Student: The target is an Imm8 family immunity protein from Saccharibacillus: MLKPELQSFTVAQESCGEEADDFLIQIELDIGAESMQGSETFVIDVISPTRLEKTLELNETEFGRGMLITRNYDVSRVRSSIQKRLQTCSGETWAEIASNLSKYFRWEYD

The starting binder is a nanobody, numbered sequentially along its chain: QVQLQESGGGLVQAGGSLRLSCAASGSISNINAMGWYRQAPGKQREFVAISDEGINMYAGSVKGRFTISRDNAKNTVYLQMNSLEPEDTAVYYCNVRDDDGDYWGQGTQVTVSA

Predicted structure:
């Protein structure tokens, strides 16, 4: 089984409100396989419950794929949570790994 | 009981470079993460870069221009800032996390003139 490896973590956008618990952070992740060269880019939105509530006031409903919901804006803990999720996304091929990652992250080719 | 010593700020022309340093000392348990945030006048503090468990993480606005590095023997983090732009003008705060909590530096002014 090949395992995904996080090669790059970029906070691409930050949208922070006046309160500390009001944020939406877009993170770009370059993820490759342990034994291969190169990577592909995935995106996840890190959103606070307060910001999610404001989004629902506008849209009424929202699908949860590609979201990491967290109380605190803590980049290191977000990275740690993402790393733990990656450990569950192994496969025999990169195509299988990318398919598993796509359950939680938005793949740039989607 | 953790002390952070920041240095390296100042005034520089656009396109120039600066290197920030932050050394942690005192009663340090086990440093997990070291990094930098910045705050421009009238804006909220924003993430710049963190080094944690061998992973370097950057804000998209600085990626490719700024490089974070650590010297774990000295408990020191560095931020090499190249191709500076006026929009990089801010107070830069060192942030250190160990097993017991978060620690913040007093801040270092970086001013980039056009």
């Amino acid at each position: 089984m090949l395992k995904p490896e996080l090669q790059s973590f970029t906070v691409a956008q930050e949208s922070c409100g006046e309160e500390a618990d009001d944020f939406l952070i877009q993170i770009e992740l370059d993820i490759g396989a342990e034994s291969m060269q190169g990577s592909e880019t995935f995106v996840i939105d890190v959103i606070s419950p307060t910001r999610l509530e404001k989004t629902l006031e506008l849209n009424e409903t929202e699908f949860g794929r590609g979201m990491l919901i967290t109380r605190n804006y803590d980049v290191s803990r977000v990275r740690s949570s993402i790393q733990k999720r990656l450990q569950t996304c192994s496969g025999e091929t990169w195509a299988e790994i990318a398919s598993n990652l796509s359950k939680y992250f938005r793949w740039e080719y989607d | 009981q953790v002390q952070l010593q920041e240095s390296g700020g100042g005034l520089v022309q656009a396109g120039g470079s600066l290197r920030l340093s932050c050394a942690a000392s005192g009663s340090i348990s086990n440093i997990n993460a070291m990094g930098w945030y910045r705050q421009a006048p009238g804006k909220q503090r924003e993430f710049v870069a963190i080094s944690d468990e061998g992973i370097n993480m950057y804000a998209g606005s600085v990626k490719g221009r700024f490089t974070i590095s650590r010297d774990n023997a000295k408990n020191t983090v560095y931020l090499q800032m190249n191709s500076l732009e006026p929009e990089d003008t801010a107070v830069y705060y060192c942030n250190v996390r160990d097993d017991d909590g978060d620690y913040w530096g007093q801040g270092t002014q970086v001013t980039v003139s056009a």

Tutor: Every structure we discuss, and every gain, loss or tie in binding, is a computational estimate rather than a measurement.

Student: Does Arg97Glu in the binder make its association with the target less stable?

Tutor: Yes, far less stable than the starting design, by prediction. Arg97, in CDR3, forms a salt bridge with the target's Asp74, though it also lies near the target's positive Arg77. The mutant has no reliable modelled placement. Reversing the charge probably turns attraction to Asp74 into repulsion.

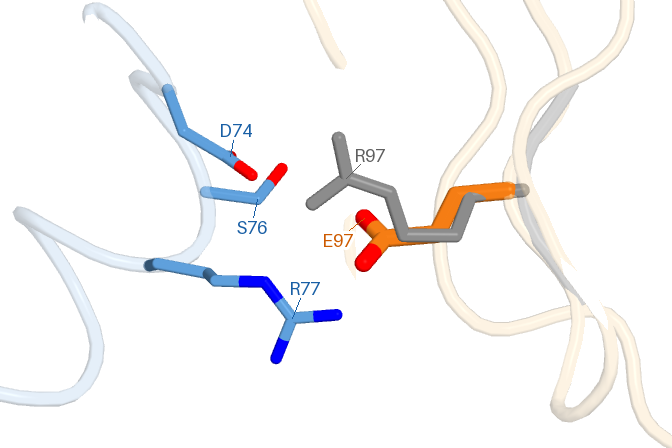
Arg97Glu laid onto the earlier design's pose near Asp74, Ser76 and Arg77, with the old side chain gray, the new one orange and target residues blue. Here and below, any dashes link polar atoms that lie close in one sampled model; the discussion ignores those that don't recur across predictions.

Student: What does Met57Glu/Arg97Gln do to binding?

Tutor: It is predicted to impair binding severely. Met57, in CDR2, rests against the target's Phe9 and Arg79. Glutamate puts a charge beside that aromatic ring, while glutamine at 97 cannot form a salt bridge. Either could be costly, and the mutant's docking is too uncertain to say more.

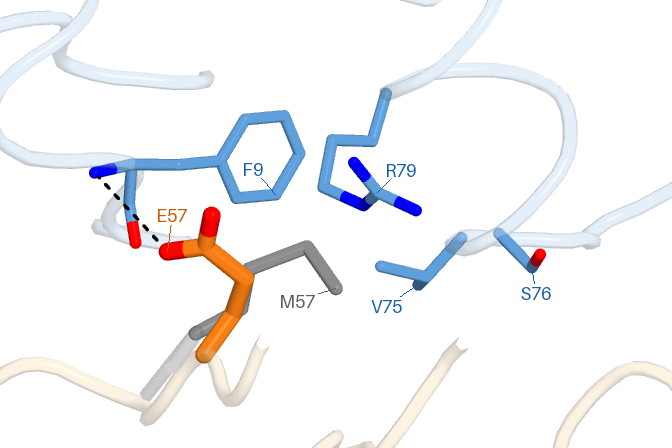
Met57Glu with the target's Phe9, Val75, Ser76 and Arg79.

Student: How does Glu53Asn stack up against the best design so far?

Tutor: Far behind in predicted binding, so we keep the starting design. Glu53, in CDR2, pairs with the target's positive Arg79. Asparagine is shorter and neutral, which may weaken that attraction, although no dependable complex emerges to confirm it.

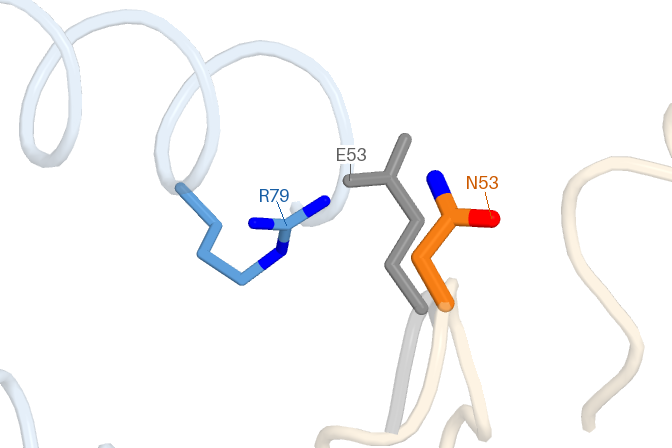
Glu53Asn with the target's Arg79.

Student: Does Ile50Trp destabilize the complex?

Tutor: Yes, greatly, according to the prediction. Ile50, in CDR2, only grazes the target's Val75 and Ser76. The mutant finds no convincing fit, so perhaps that light contact leaves too little room for tryptophan's double ring.

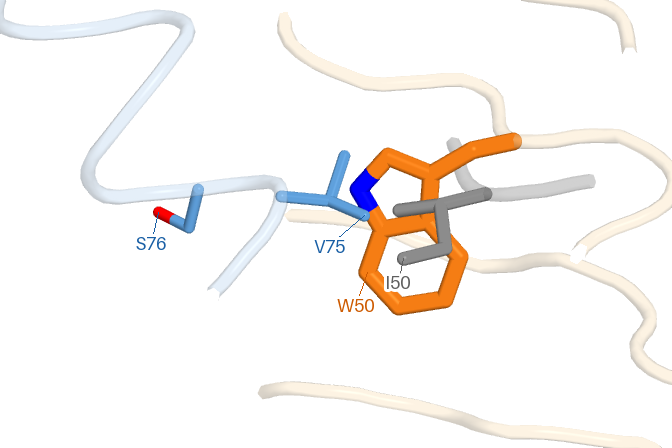
Ile50Trp with the target's Val75 and Ser76.

Student: Explain what Arg97Phe does to binding.

Tutor: Predicted binding falls sharply, and the binder's position becomes uncertain. Phenylalanine is large but cannot pair with the target's Asp74. That suggests bulk is no substitute for arginine's charge.

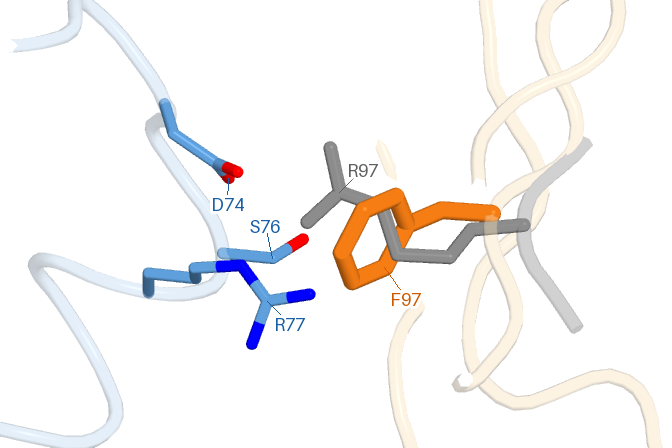
Arg97Phe laid onto the earlier design's pose near the target's Asp74, Ser76 and Arg77.

Student: Where does Ala33Asp/Asp52Asn stand against the best design so far?

Tutor: Far behind, as modelled. Ala33, in CDR1, brushes the target's Ser76. Asp52, in CDR2, hydrogen-bonds to that serine and forms a salt bridge with the target's Arg79. The mutant has no clear binding arrangement, and either the charge removed at 52 or the one added at 33 could be responsible.

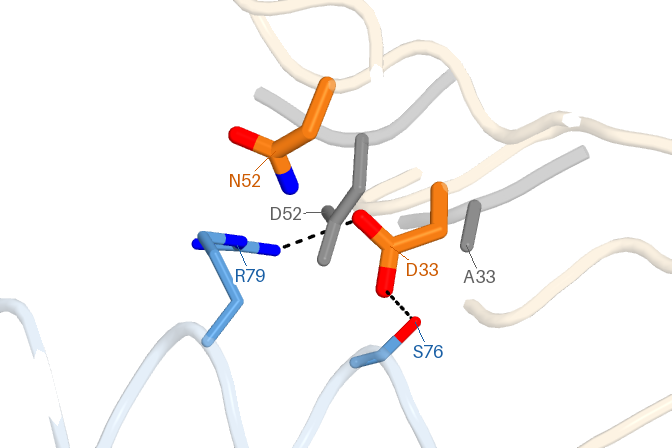
Ala33Asp/Asp52Asn with the target's Ser76 and Arg79.

Student: Is the association less stable with Asp52Arg?

Tutor: Yes, it is predicted to be much less stable, with no trustworthy pose. A long, positive side chain replaces the short, negative partner of the target's Arg79. Repulsion and crowding are both plausible.

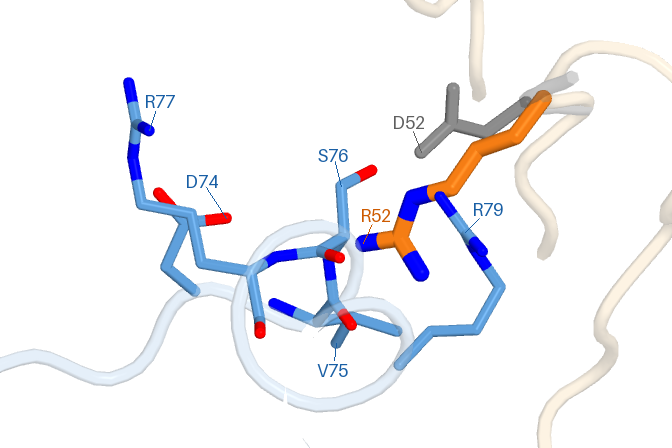
Asp52Arg laid onto the earlier design's pose near the target's Asp74, Val75, Ser76, Arg77 and Arg79.

Student: How does Ile55Trp/Met57Trp affect binding?

Tutor: It badly impairs computed binding. Both original CDR2 residues lean on the target's Arg79, and Met57 also meets its Phe9. The mutant's placement is unresolved. Two rigid tryptophans may overfill this patch, but we cannot blame either individually.

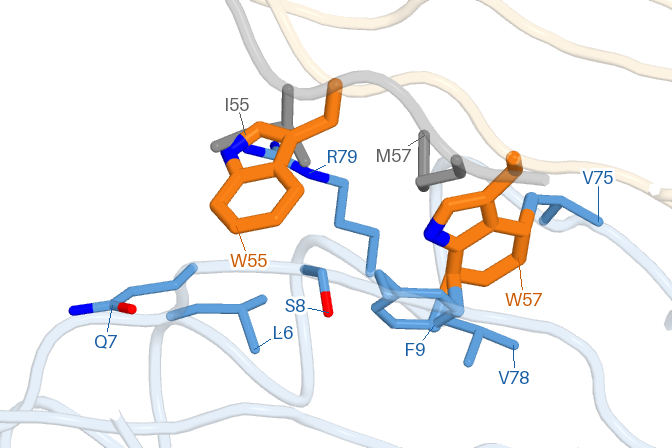
Ile55Trp/Met57Trp with the target's Leu6, Gln7, Ser8, Phe9, Val75, Val78 and Arg79.

Student: How does Arg97Asn compare with the best design so far?

Tutor: It is predicted to trail far behind, again without a credible docking. Asparagine is polar, but short and uncharged. Every replacement tried here removes the positive partner of the target's Asp74, which is the likeliest common cause.

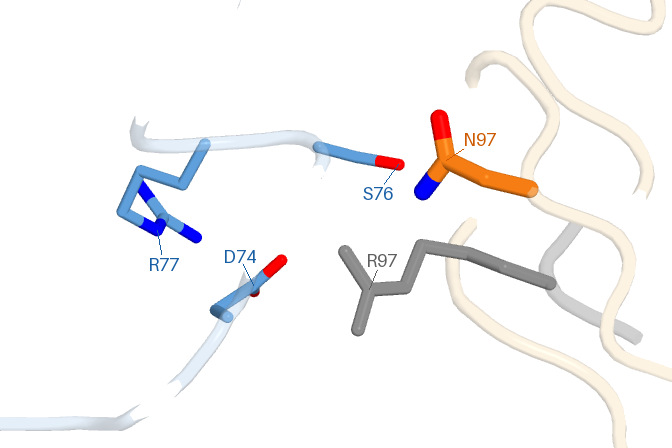
Arg97Asn with the target's Asp74, Ser76 and Arg77.

Student: Does Gly54His make the association less stable?

Tutor: No, the predicted association becomes more stable, and this is now the best design so far. Gly54, in CDR2, has no consistent target contact, and histidine just reaches the target's Arg79. Elsewhere, the binder's Tyr37 hydrogen-bonds to the backbone of the target's Val75, Ile55 meets its Leu6, and Arg97 meets its Ser76. The gain may come from this resettling. Glu53 loses its salt bridge, so that bridge alone may not explain the Glu53Asn result.

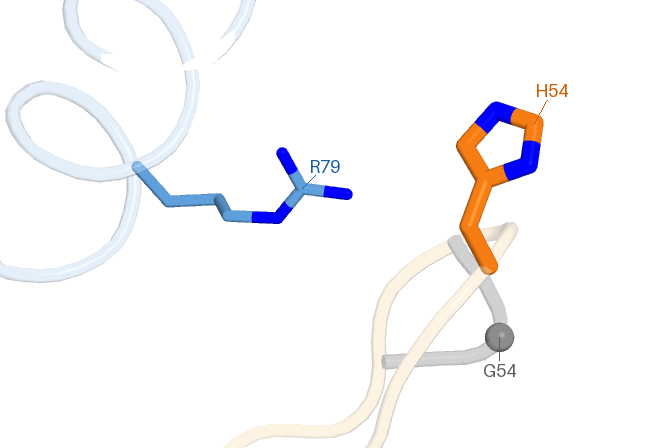
Gly54His with the target's Arg79.

Student: What does adding Asn32Tyr do to binding?

Tutor: It greatly enhances predicted binding, so we carry it forward with His54. Asn32, in CDR1, makes no lasting contact. Tyrosine hydrogen-bonds to the target's Asp74 and Arg77 and lies against its Ser76, probably because it combines reach, a broad ring and a polar tip. The binder's Asp52 and His54 also settle against the target's Arg79, and its Lys63 gains a salt bridge to the target's Asp30. Some contacts go, including Tyr37's recent hydrogen bond.

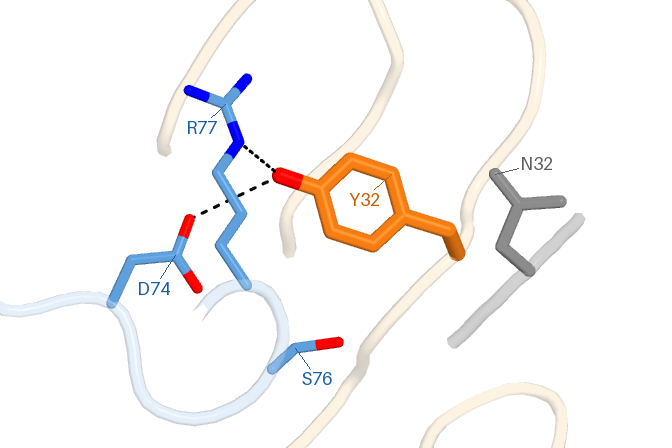
Asn32Tyr with the target's Asp74, Ser76 and Arg77.

Student: How does Tyr58Met stack up against that design?

Tutor: Behind it in predicted binding. Tyr58, in CDR2, makes backbone-to-backbone hydrogen bonds with Phe9 and Val11 in a target strand, and methionine keeps them. Other contacts shift, with the binder's Asp52 and His54 no longer packing against the target's Arg79. The tyrosine ring may help hold CDR2 in position.

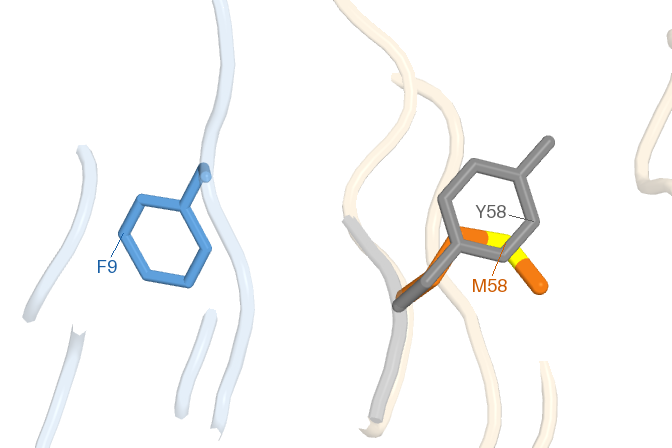
Tyr58Met with the target's Phe9.

Student: Does Tyr58Leu leave the complex less stable?

Tutor: Yes, much less stable in the prediction. The backbone bonds survive again, but the binder's Lys63 loses its bridge to the target's Asp30, and Arg97 stops packing against the target's Asp74. Both replacements fit an indirect supporting role for tyrosine, though the contacts don't explain why leucine costs more.

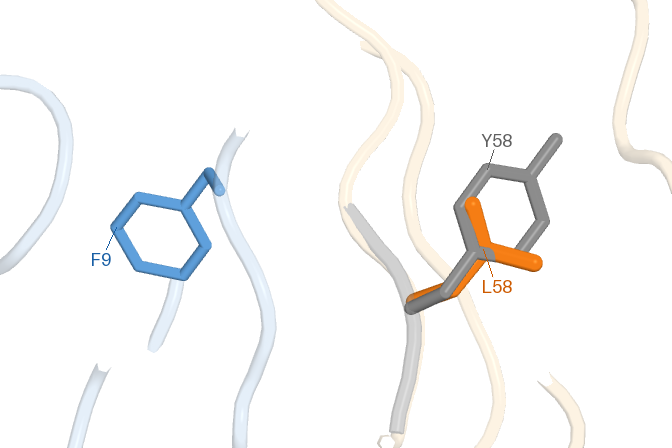
Tyr58Leu with the target's Phe9.

Student: Explain the effect of His54Ser on binding.

Tutor: Predicted binding is essentially unchanged, so His54 stays. Serine still lies against the target's Arg79 and adds a hydrogen bond to its Gln83, while the binder's Asp52 loses its packing against Arg79. Histidine's ring seems unnecessary here, since a small polar side chain does about as well.

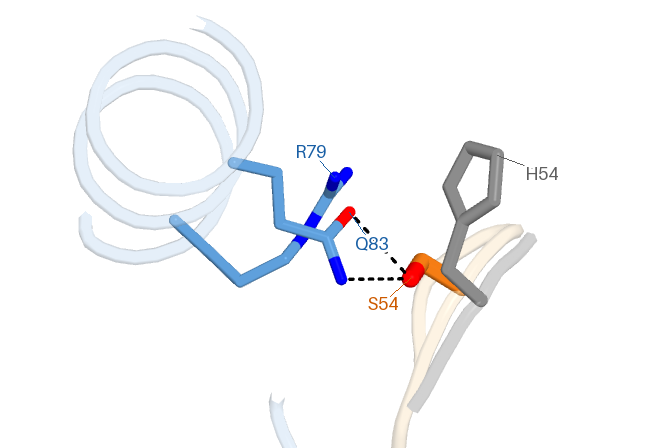
His54Ser with the target's Arg79 and Gln83.

Student: How does Asp52Glu/Ile55Leu fare against the best design so far?

Tutor: It falls far behind in computed binding. Glu52 keeps the hydrogen bond to the target's Ser76, but trades the salt bridge with its Arg79 for a hydrogen bond involving backbone. Leu55 retains the target's Leu6 and Arg79 but loses its Ser8. The binder's Glu53 regains its bridge, while His54, Lys63 and Arg97 lose contacts. Aspartate's shorter length may matter, but the leucine could also contribute.

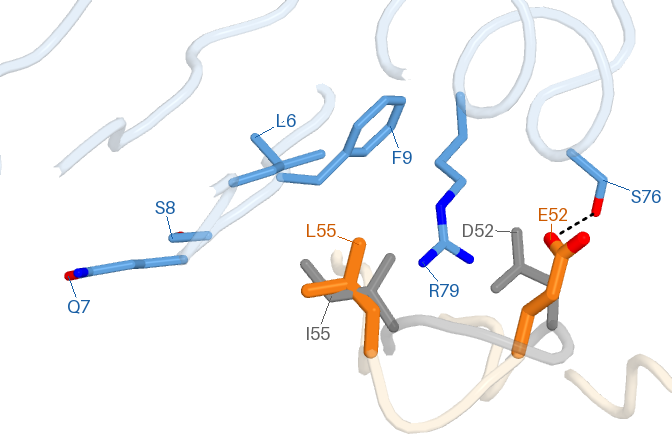
Asp52Glu/Ile55Leu with the target's Leu6, Gln7, Ser8, Phe9, Ser76 and Arg79.

Student: Does Asp52His/His54Glu destabilize the association?

Tutor: Yes, the predicted loss is large, and the binder has no well-defined position. Both original residues contact the target's Arg79. Moving the negative charge from 52 to 54 apparently fails to preserve that arrangement, though the two effects cannot be separated.

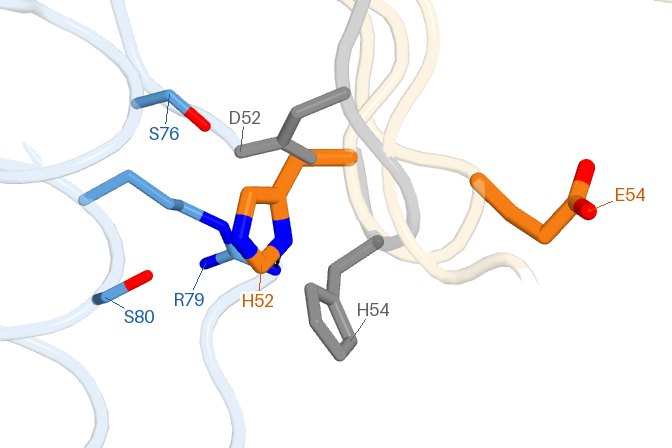
Asp52His/His54Glu with the target's Ser76, Arg79 and Ser80.

Student: What does Tyr32Asn/Ile55Leu do to binding?

Tutor: It strongly impairs predicted binding. Asn32 gives up tyrosine's contacts with the target's Asp74, Ser76 and Arg77. Leu55 spreads along the target's strand from Leu6 to Phe9 but leaves its Arg79, and the binder's Lys63 loses its salt bridge. Since Asn32Tyr alone brings a large computed gain, reversing it probably explains much of this drop.

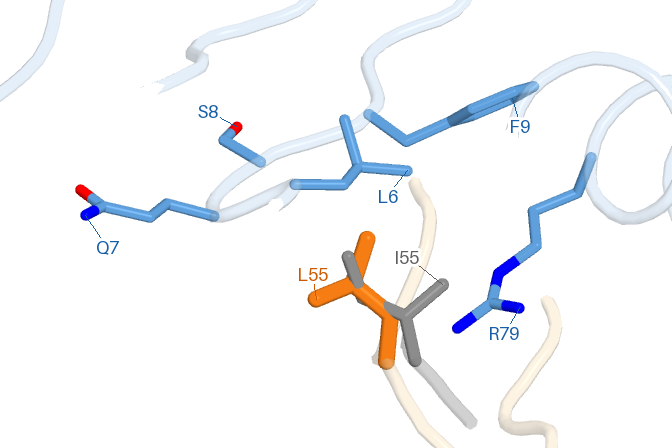
Ile55Leu with the target's Leu6, Gln7, Ser8, Phe9 and Arg79.

Student: How does Ile55Met/Ala59Gly compare with the best design so far?

Tutor: Ahead of it in predicted binding, so both mutations are kept. Met55 retains the target's Leu6, Ser8 and Arg79 and adds its Phe9, plausibly because a flexible, unbranched chain can follow that surface. Gly59, in CDR2, only skims the target's Thr10 and Val11, as alanine does. In the framework, Tyr37 meets the target's Tyr73, Gln44 loses a hydrogen bond to the target's Gly17, and Glu46 no longer sits near the target's similarly charged Glu14. Neither mutation can take sole credit.

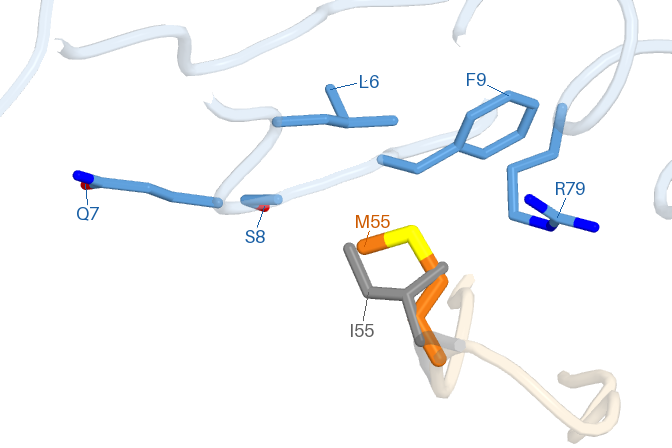
Ile55Met with the target's Leu6, Gln7, Ser8, Phe9 and Arg79.

Student: Does Gly59Arg make the association less stable?

Tutor: No, predicted stability is about the same, and Gly59 stays. Arginine forms a salt bridge with the target's Glu14, and the binder's Ile50 and Met57 pack against the target's Val75. However, Tyr58 loses its backbone bond to the target's Phe9, and Lys63 its bridge to the target's Asp30. The gains and losses appear to cancel.

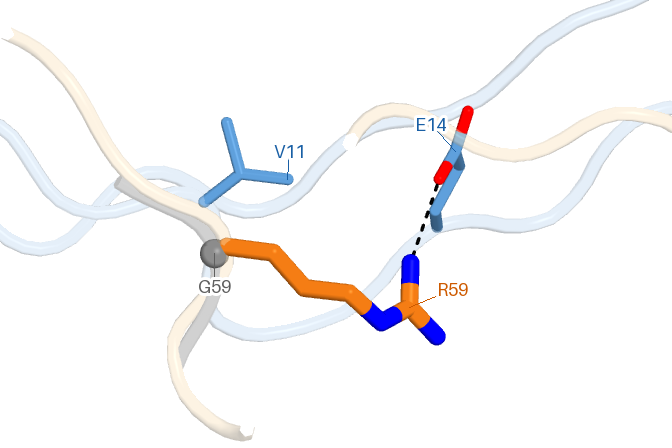
Gly59Arg with the target's Val11 and Glu14.

Student: Which design is best overall?

Tutor: The one carrying Asn32Tyr/Gly54His/Ile55Met/Ala59Gly. It has a confidently modelled interface and is predicted to bind far better than the starting design.

Its sequence is: QVQLQESGGGLVQAGGSLRLSCAASGSISNIYAMGWYRQAPGKQREFVAISDEHMNMYGGSVKGRFTISRDNAKNTVYLQMNSLEPEDTAVYYCNVRDDDGDYWGQGTQVTVSA

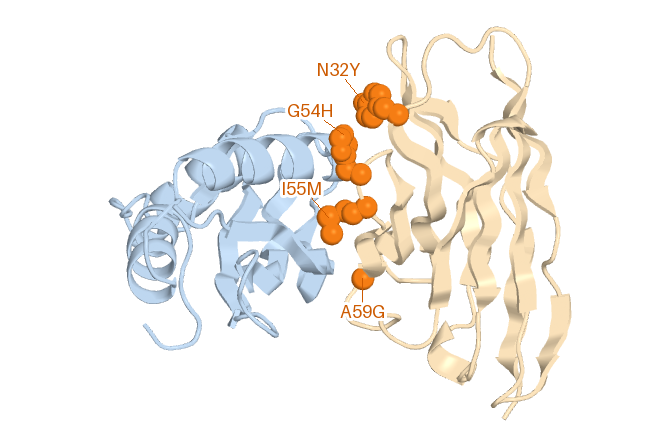
The whole final complex, with the target pale blue, the binder pale orange and side chains that differ from the start shown as orange spheres.

Student: What does this target want from a binder?

Tutor: Around the target's Asp74, Ser76, Arg77 and Arg79, the predictions favor well-placed polar partners. The binder's Tyr32 supplies a ring and hydrogen bonds, Arg97 a positive charge for Asp74, and Asp52 a short acidic side chain for Ser76 and Arg79. Histidine or serine suits position 54, and Glu53 is preferred to asparagine in the starting design.

Along the target's strand, they favor flexible hydrophobic side chains, with the binder's Met55 and Met57 covering Phe9 and Arg79, although neither is tested alone. The binder's Tyr58 and Gly60 pair with that strand through their backbones, Phe47 covers the target's Val11 and Val75, and Lys63 reaches its Ser8, Thr10 and Asp30.

They disfavor replacing Tyr32, Asp52 or Arg97, swapping Tyr58 for methionine or leucine, and placing tryptophan at 50 or at both 55 and 57. A new hydrogen bond or salt bridge, as at 54 or 59, may bring no predicted gain when existing contacts are lost with it.